Nanobody variants against a Megamonas restriction endonuclease

The target was a restriction endonuclease from Megamonas, possibly just one domain of the enzyme. The site combined its N-terminal strand and the following loop with neighboring strands and a hydrophobic stretch of the C-terminal helix. The binder was a 123-residue nanobody. Nothing was measured: all structures and effects on binding were computed.

Target sequence: MKTYIECKYWNSNKTIGREEIQKLAGAAMMDGVKNAIFITTSTYNENAFETARALNKNGFNINLWTTKDLLAFINK

Starting nanobody: QVQLQESGGGLVQAGGSLRLSCAASGQTSRIFIMGWFRQAPGKEREFVALIIWDNGRTYYADSVQGRFTISRDNAETTVYLQMNSLKPEDTAVYYCAALTRTRTVAPELFAYWGQGTQVTVSS

Predicted structure:
Amino acid sequence: MKTYIECKYWNSNKTIGREEIQKLAGAAMMDGVKNAIFITTSTYNENAFETARALNKNGFNINLWTTKDLLAFINK
Amino acid sequence: QVQLQESGGGLVQAGGSLRLSCAASGQTSRIFIMGWFRQAPGKEREFVALIIWDNGRTYYADSVQGRFTISRDNAETTVYLQMNSLKPEDTAVYYCAALTRTRTVAPELFAYWGQGTQVTVSS
């Protein structure tokens, strides 16, 4: 199963919003991939979560990870 | 494409030290995280250490905390693992791995891996 992964670092504590999640989904769709993980060193605002939920109602599997989520995954 | 090449493995007595190196080449500007994993005979591959490239923050497995240090050379896109106070249970093949900004991979989160370098710690 293919998973599209995008990682963003922001040195100004910029919050990840809807636009970035839409770009991730668009890129994944063009490759025929519905499973995607966004990983950020910052945080997500509510619009990002809302967008992920909307996409997931429409056949995507969008996962929004912070560094904490990443570390939990690899330390298992 | 990113290519990773490890070096520095070998045989060392318990209590000794080794320094592993991992040189990255290719499209290295896309690297987000580099790290070290290891696999001992009969065990699953396990996390050892990682460094977030842009801010230099480091994270370690509990089993190596305080003994191993991951570091980087930004100019050469090279990561190091300084391994001190080595124990026989550190014996494993050590792998360098990279997570890049965008990829399609299933089921692996880290898309790029070196060939591995053997570290053997004798008692």

Numbering runs sequentially along each chain, not by an antibody scheme. At the start, the binder's CDR3 made backbone hydrogen bonds to target Thr3 and Ile5, while its Leu109 lay against target Trp65, Leu70 and Phe73. Phe32 in CDR1 covered target Cys7, Tyr9 and Thr41. CDR2 met target Tyr9, Thr41 and Leu71, and framework Phe47 rested on target Ile74 and Asn75. Each variant was built from and compared with the template, the best design up to that point.

Variant 1. D54R and N55D, both in CDR2, left predicted binding about the same. Both positions lay against target Tyr9 before and after, suggesting that the ring accepted neighbors of either charge. Binder Arg103 gained a salt bridge to target Glu6, with no evident benefit, and the template was unchanged.

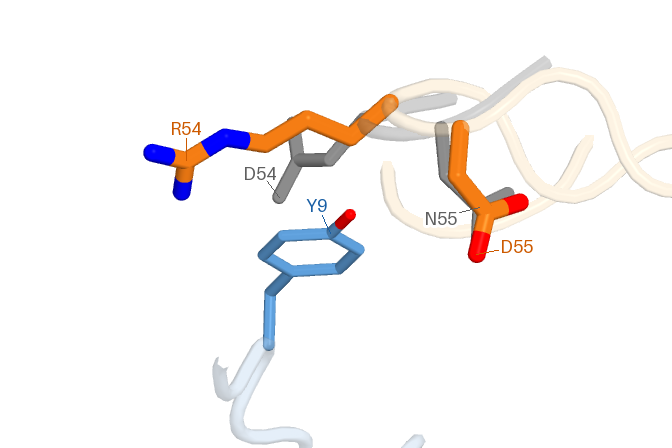
D54R and N55D beside target Tyr9, with old side chains in gray, new ones in orange and target residues in blue. Throughout, dashed lines are the polar contacts of just the one model drawn; the text counts only contacts that most of the models share.

Variant 2. A106G with P107L in CDR3 was neither favored nor disfavored by the calculation. Old and new residues alike only grazed the target's N-terminus around Met1, so there was probably little to gain or lose. The edits were dropped.

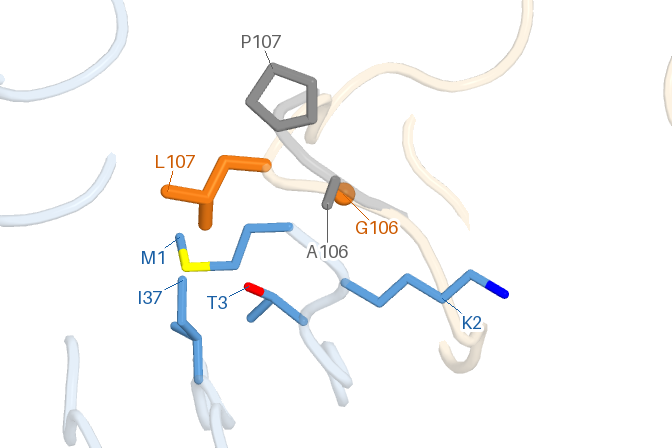
A106G and P107L with target Met1, Lys2, Thr3 and Ile37.

Variant 3. F32W, Y59N and R103S together were predicted to diminish binding and were not kept. The larger Trp32 reached target Ile39 and Leu70 but left Tyr9. Asn59 stayed on target Leu71 and added a hydrogen bond to Asn75. Ser103 bonded to target Tyr4, but the backbone bond to Ile5 was gone. The new polar contacts may not have repaid those losses.

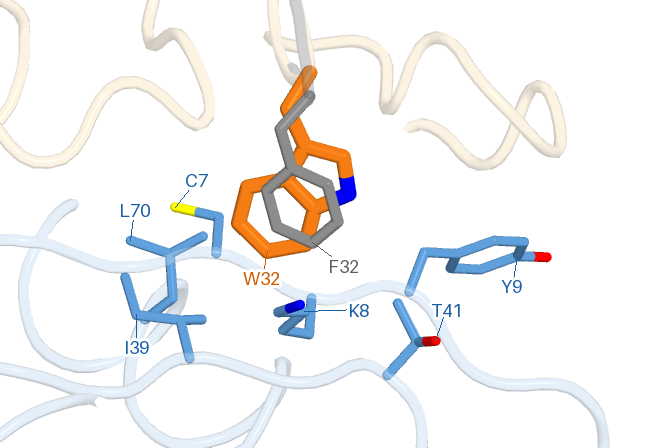
F32W among target Cys7, Lys8, Tyr9, Ile39, Thr41 and Leu70.

Variant 4. The calculation favored R103N with T104V in CDR3, and this became the template. Arg103 had made a backbone bond to target Ile5, and Thr104 had rested against target Lys2. Their replacements only brushed the strand between Thr3 and Ile5, so the contacts did not explain the gain.

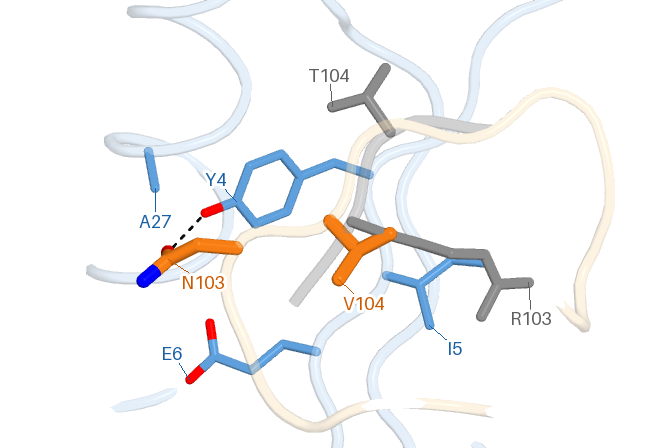
R103N and T104V near target Tyr4, Ile5, Glu6 and Ala27, with the old binder superimposed on the new pose.

Variant 5. I33D in CDR1 and V105H in CDR3 were expected to hurt badly, and the binder could no longer be placed reliably. Ile33 had lain at the edge of target Leu70, and Val105 near target Lys2 and Thr3. Although those contacts were light, a charge or a bulky polar ring may have disturbed the hydrophobic packing that shaped the loops. Both edits were discarded.

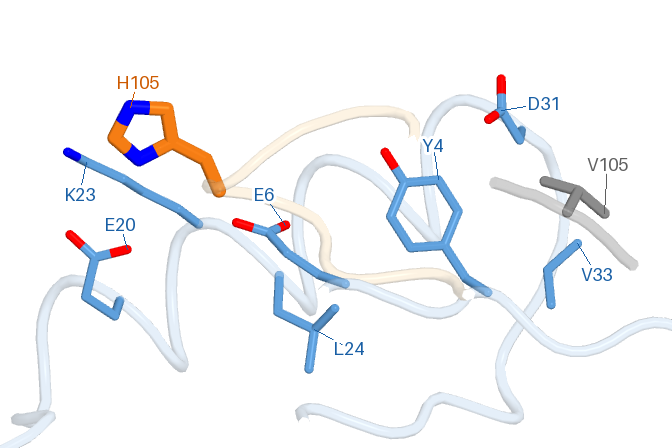
V105H, superimposed on the earlier design's pose, with target Tyr4, Glu6, Glu20, Lys23, Leu24, Asp31 and Val33.

Variant 6. R101T, V104K and P107E, all in CDR3, made no clear difference to predicted binding. Position 101 went from a glancing contact with target Cys7 to a backbone hydrogen bond, and Lys104 formed a salt bridge with target Asp31. Position 107 remained peripheral, near target Met1. An exposed ion pair often earns little against competing water, which may have applied here. The template stood.

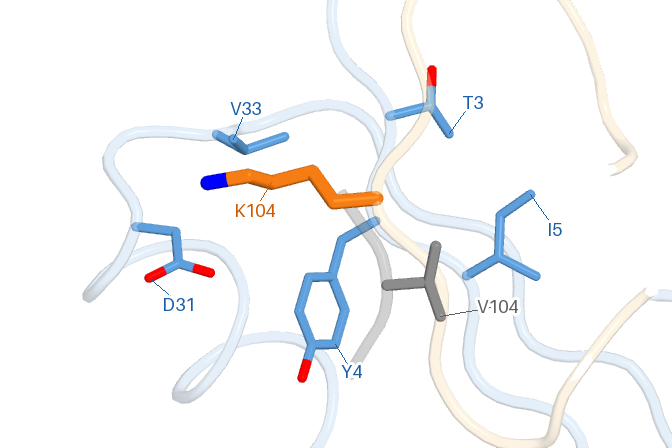
V104K with target Thr3, Tyr4, Ile5, Asp31 and Val33.

Variant 7. D54W with N103I was expected neither to help nor to hurt, and was not adopted. Trp54 met target Tyr9 as the aspartate had. Ile103 settled against target Lys2, Tyr4, Asp31 and Val33, far more closely than the asparagine had. However, binder Phe32, Leu99 and Leu109 lost target Tyr9, Cys7 and Leu70, respectively, so gains and losses may have canceled.

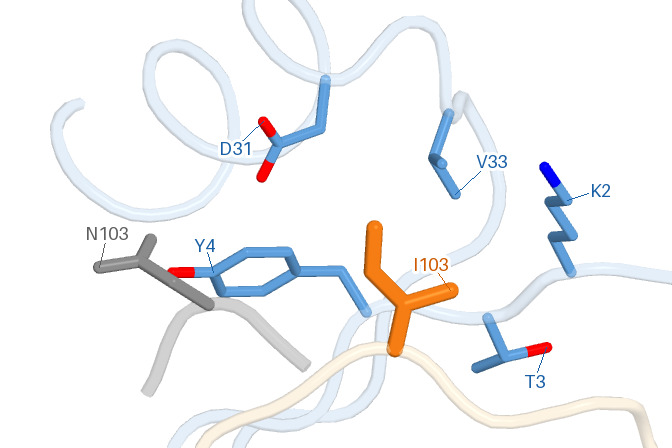
N103I with target Lys2, Thr3, Tyr4, Asp31 and Val33, the old binder superimposed on the new pose.

Variant 8. Combining F32M, A106S and L109R was predicted to diminish binding sharply, leaving no trustworthy model of the complex. Leu109 had occupied the hydrophobic patch of target Trp65, Leu70 and Phe73, where a charged arginine would fit poorly. Methionine also removed the ring that had covered target Cys7, Tyr9 and Thr41, whereas Ala106 had been marginal. L109R was a plausible culprit but was not isolated, and the set was dropped.

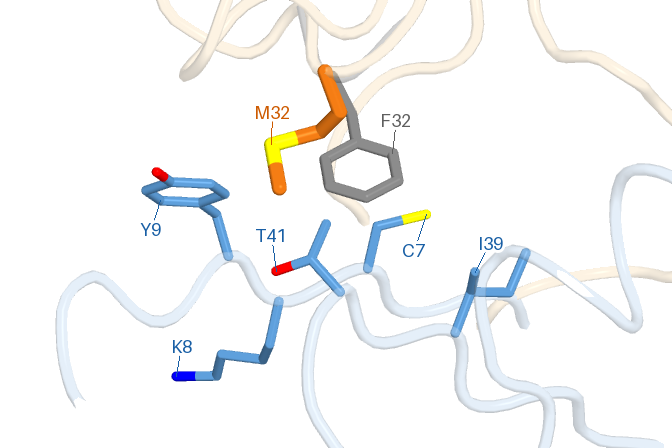
F32M, superimposed on the earlier design's pose, with target Cys7, Lys8, Tyr9, Ile39 and Thr41.

Variant 9. F32P, T102K and V104P were disfavored by the calculation and set aside. Pro32 held target Cys7 and Tyr9 but fell short of Thr41, and binder Leu99 lost Cys7. Position 102 shifted its faint contact from target Ile5 and Glu6 to Tyr4, which Pro104 also met. Proline lacks a backbone NH and restricts the chain, which may have suited neither loop.

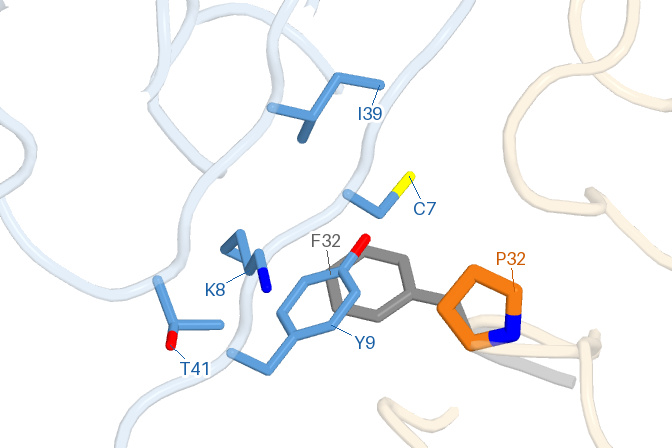
F32P with target Cys7, Lys8, Tyr9, Ile39 and Thr41.

Variant 10. N55D with N103A was predicted to boost binding, and both edits entered the template. Asp55 lay against target Tyr9 as the asparagine had. Ala103 restored the backbone hydrogen bond to target Ile5, perhaps because its small side chain let CDR3 sit closely along the strand. N55D had also appeared in the neutral variant 1, which pointed toward the alanine without proving its role.

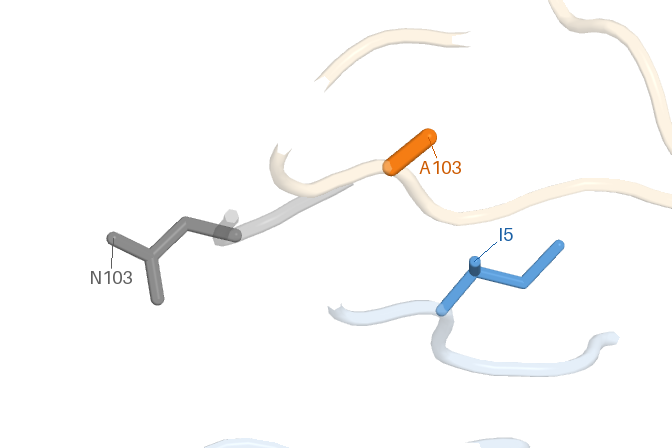
N103A beside target Ile5, with the old binder superimposed on the new pose.

Variant 11. D54R and R101I were expected to hurt, so the template stayed. Position 54 kept target Tyr9, position 101 kept the backbone bond to target Cys7 that it made in this template, and binder Ile52 gained target Thr67. Nothing in these contacts accounted for the decline.

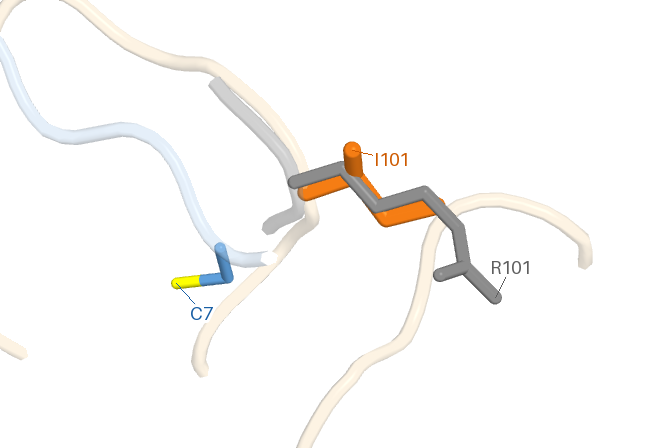
R101I beside target Cys7.

Variant 12. L50I, T100L and V104T were expected to help and were carried forward as the new template. In CDR2, Ile50 kept target Leu71 and added Ile74, extending the hydrophobic contact with the helix. Thr104, the starting residue restored, kept target Lys2 and gave up Tyr4, while its contact with Asp31 became a hydrogen bond, which valine's side chain cannot make. Position 100 still only skimmed target Cys7. These gains may have outweighed the loss of target Thr41 by binder Phe32 and of Leu70 by Leu109, but no edit could be credited alone.

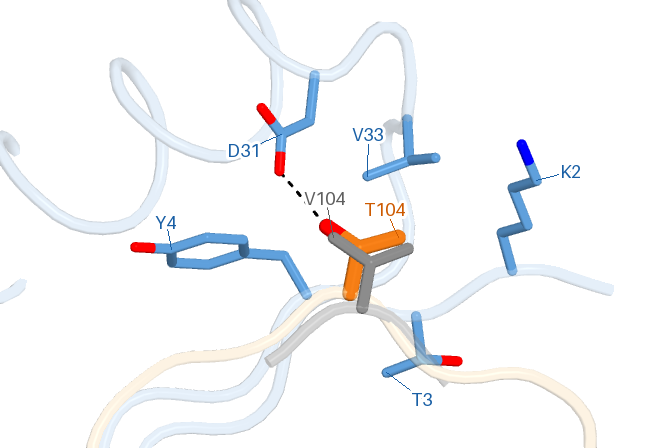
V104T with target Lys2, Thr3, Tyr4, Asp31 and Val33.

Variant 13. D54R and R101I, applied to the updated template, were strongly disfavored by the calculation and not kept. Arg54 added a hydrogen bond to target Tyr9 involving the backbone. Ile101 moved onto Tyr9, and the backbone bond to target Cys7 passed to binder Thr102, suggesting that CDR3 had slipped along the strand. Binder Ile52 and Asp55 also lost target Thr41 and Tyr9, respectively.

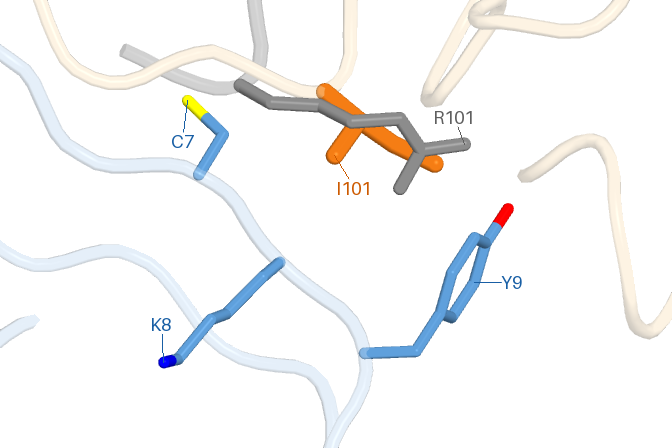
R101I with target Cys7, Lys8 and Tyr9.

Variant 14. I50L, L99Y and R101Q brought a large predicted loss of binding, with no dependable pose, and were discarded. Leucine at 50 had been compatible with earlier templates, so suspicion fell on CDR3. There Leu99 had rested against target Cys7, and Arg101 had bonded to its backbone. A bulkier, more polar tyrosine may have crowded that junction, though the glutamine could also have contributed.

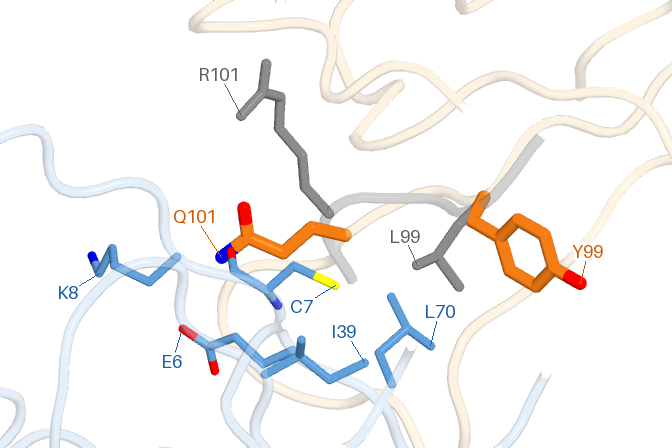
L99Y and R101Q, superimposed on the earlier design's pose, with target Glu6, Cys7, Lys8, Ile39 and Leu70.

Variant 15. R101I with A106G was predicted to diminish binding greatly, and the template was retained. The backbone bond from position 101 to target Cys7 survived. Ala106 had by now settled against target Lys2, whereas glycine merely brushed Met1 and may have loosened the loop. R101I had accompanied a decline with different partner edits, making it suspect too, although these contacts did not show why.

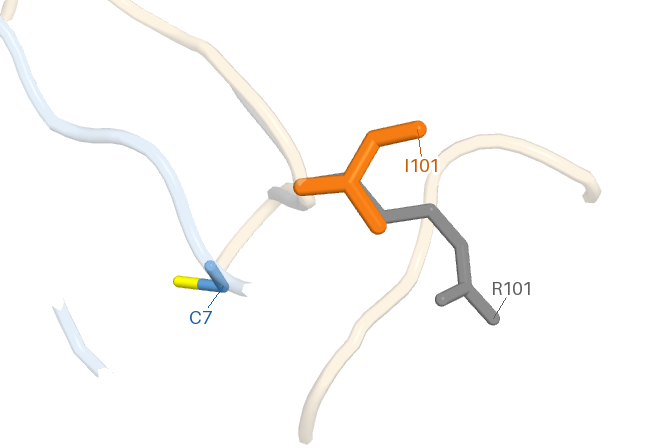
R101I next to target Cys7.

Variant 16. The calculation disfavored D54E with A103S, and neither was kept. Glu54 still met target Tyr9, Ser103 preserved the backbone bond to target Ile5, and binder Phe32 regained target Thr41. The contacts offered no reason why such conservative edits fared worse.

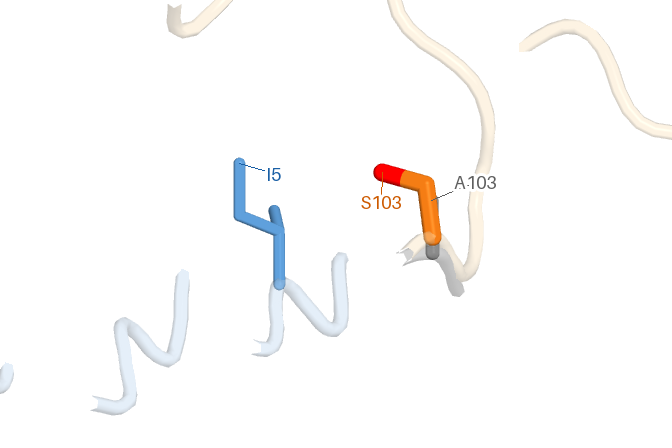
A103S beside target Ile5.

Variant 17. F32Y, I50L and A103S were expected to hurt severely and were dropped. Tyr32 kept target Cys7 and Tyr9 but lost Lys8, Leu50 gave up target Ile74, and Ser103 no longer made the backbone bond to target Ile5. Binder Ala106 also left target Lys2. Small losses across all three loops probably added up.

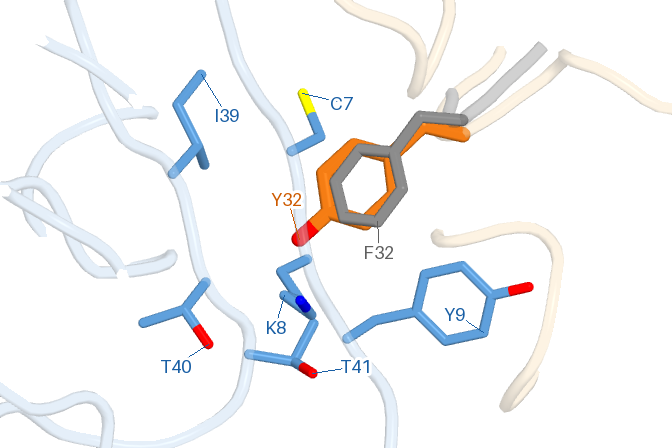
F32Y with target Cys7, Lys8, Tyr9, Ile39, Thr40 and Thr41.

Variant 18. For I33L, Y59L and T104H, predicted binding fell steeply, and the template held. Leu33 drew closer to target Leu70, and Leu59 kept target Leu71 while adding Asn75. His104, however, exchanged target Lys2 and the Asp31 hydrogen bond for packing and a backbone bond at Ile5, the partner of Ala103 in the template. Binder Phe32 moved from target Lys8 and Tyr9 to Ile39 and Thr41. Together these suggested a shift to a less favorable register.

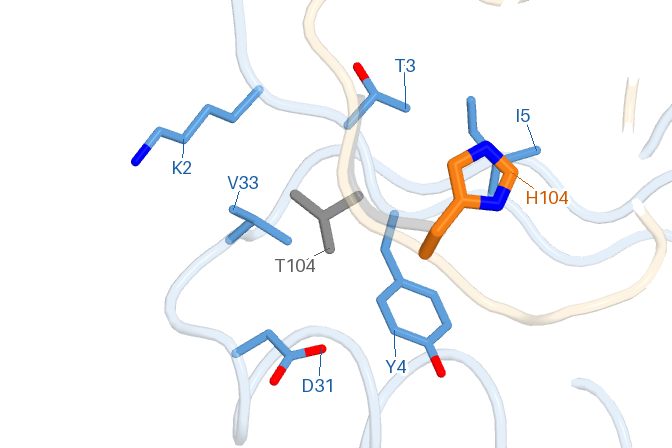
T104H with target Lys2, Thr3, Tyr4, Ile5, Asp31 and Val33.

Variant 19. D54W with D55E was predicted to diminish binding and was not adopted. Both larger side chains lay against target Tyr9, as the aspartates had, and gained no new partner. The contacts left the decline unexplained.

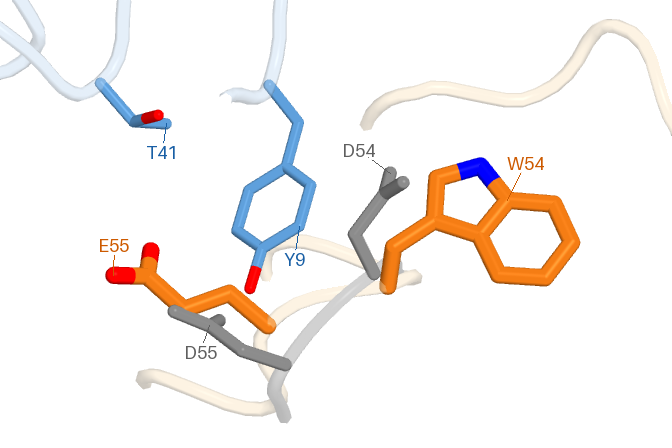
D54W and D55E with target Tyr9 and Thr41.

The best design overall was variant 12, which differed from the start by L50I, N55D, T100L and R103A. It was predicted to bind far better than the starting nanobody, and its interface was modelled with confidence.

Final nanobody: QVQLQESGGGLVQAGGSLRLSCAASGQTSRIFIMGWFRQAPGKEREFVAIIIWDDGRTYYADSVQGRFTISRDNAETTVYLQMNSLKPEDTAVYYCAALLRTATVAPELFAYWGQGTQVTVSS

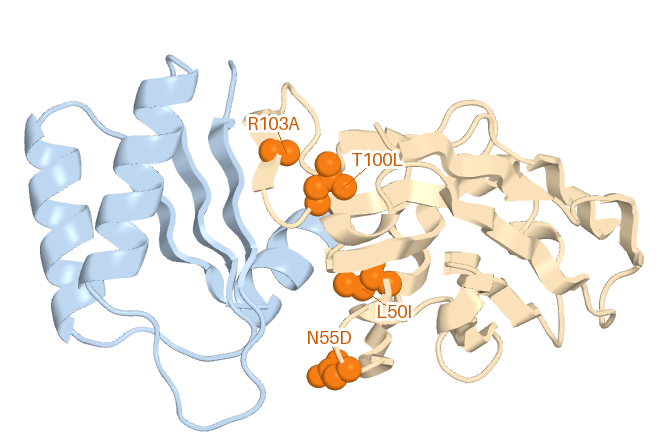
The final complex, with the target in pale blue, the binder in pale orange and side chains that differ from the start as orange spheres.

For this target, the predictions favored a CDR3 lying along the N-terminal strand, with backbone hydrogen bonds from binder Arg101, Ala103 and Val105 to target Cys7, Ile5 and Thr3. The preferred loop had a small, nonpolar residue at 103, a threonine at 104 bonding to target Asp31, and an alanine at 106 against target Lys2.

Hydrophobic side chains carried most of the remaining modelled interface. Binder Phe32 covered target Cys7 through Tyr9, Leu99 met Cys7, and Leu109 lay against Ile5, Trp65 and Phe73. On the target helix, binder Phe47, Ile50 and Tyr59 shared Leu71, Ile74 and Asn75. Binder Ile52 met target Thr41, and the aspartates at 54 and 55 bordered Tyr9, where larger residues brought no predicted gain.

The calculation disfavored every variant that replaced Phe32 or Tyr59, put isoleucine at 101 or serine at 103, or introduced charge or polar bulk at 33, 99, 105 or 109. These edits always came in combination, so individual blame remained uncertain. Added salt bridges gave no clear advantage, and the predictions favored keeping the strand in register and the hydrophobic surfaces covered.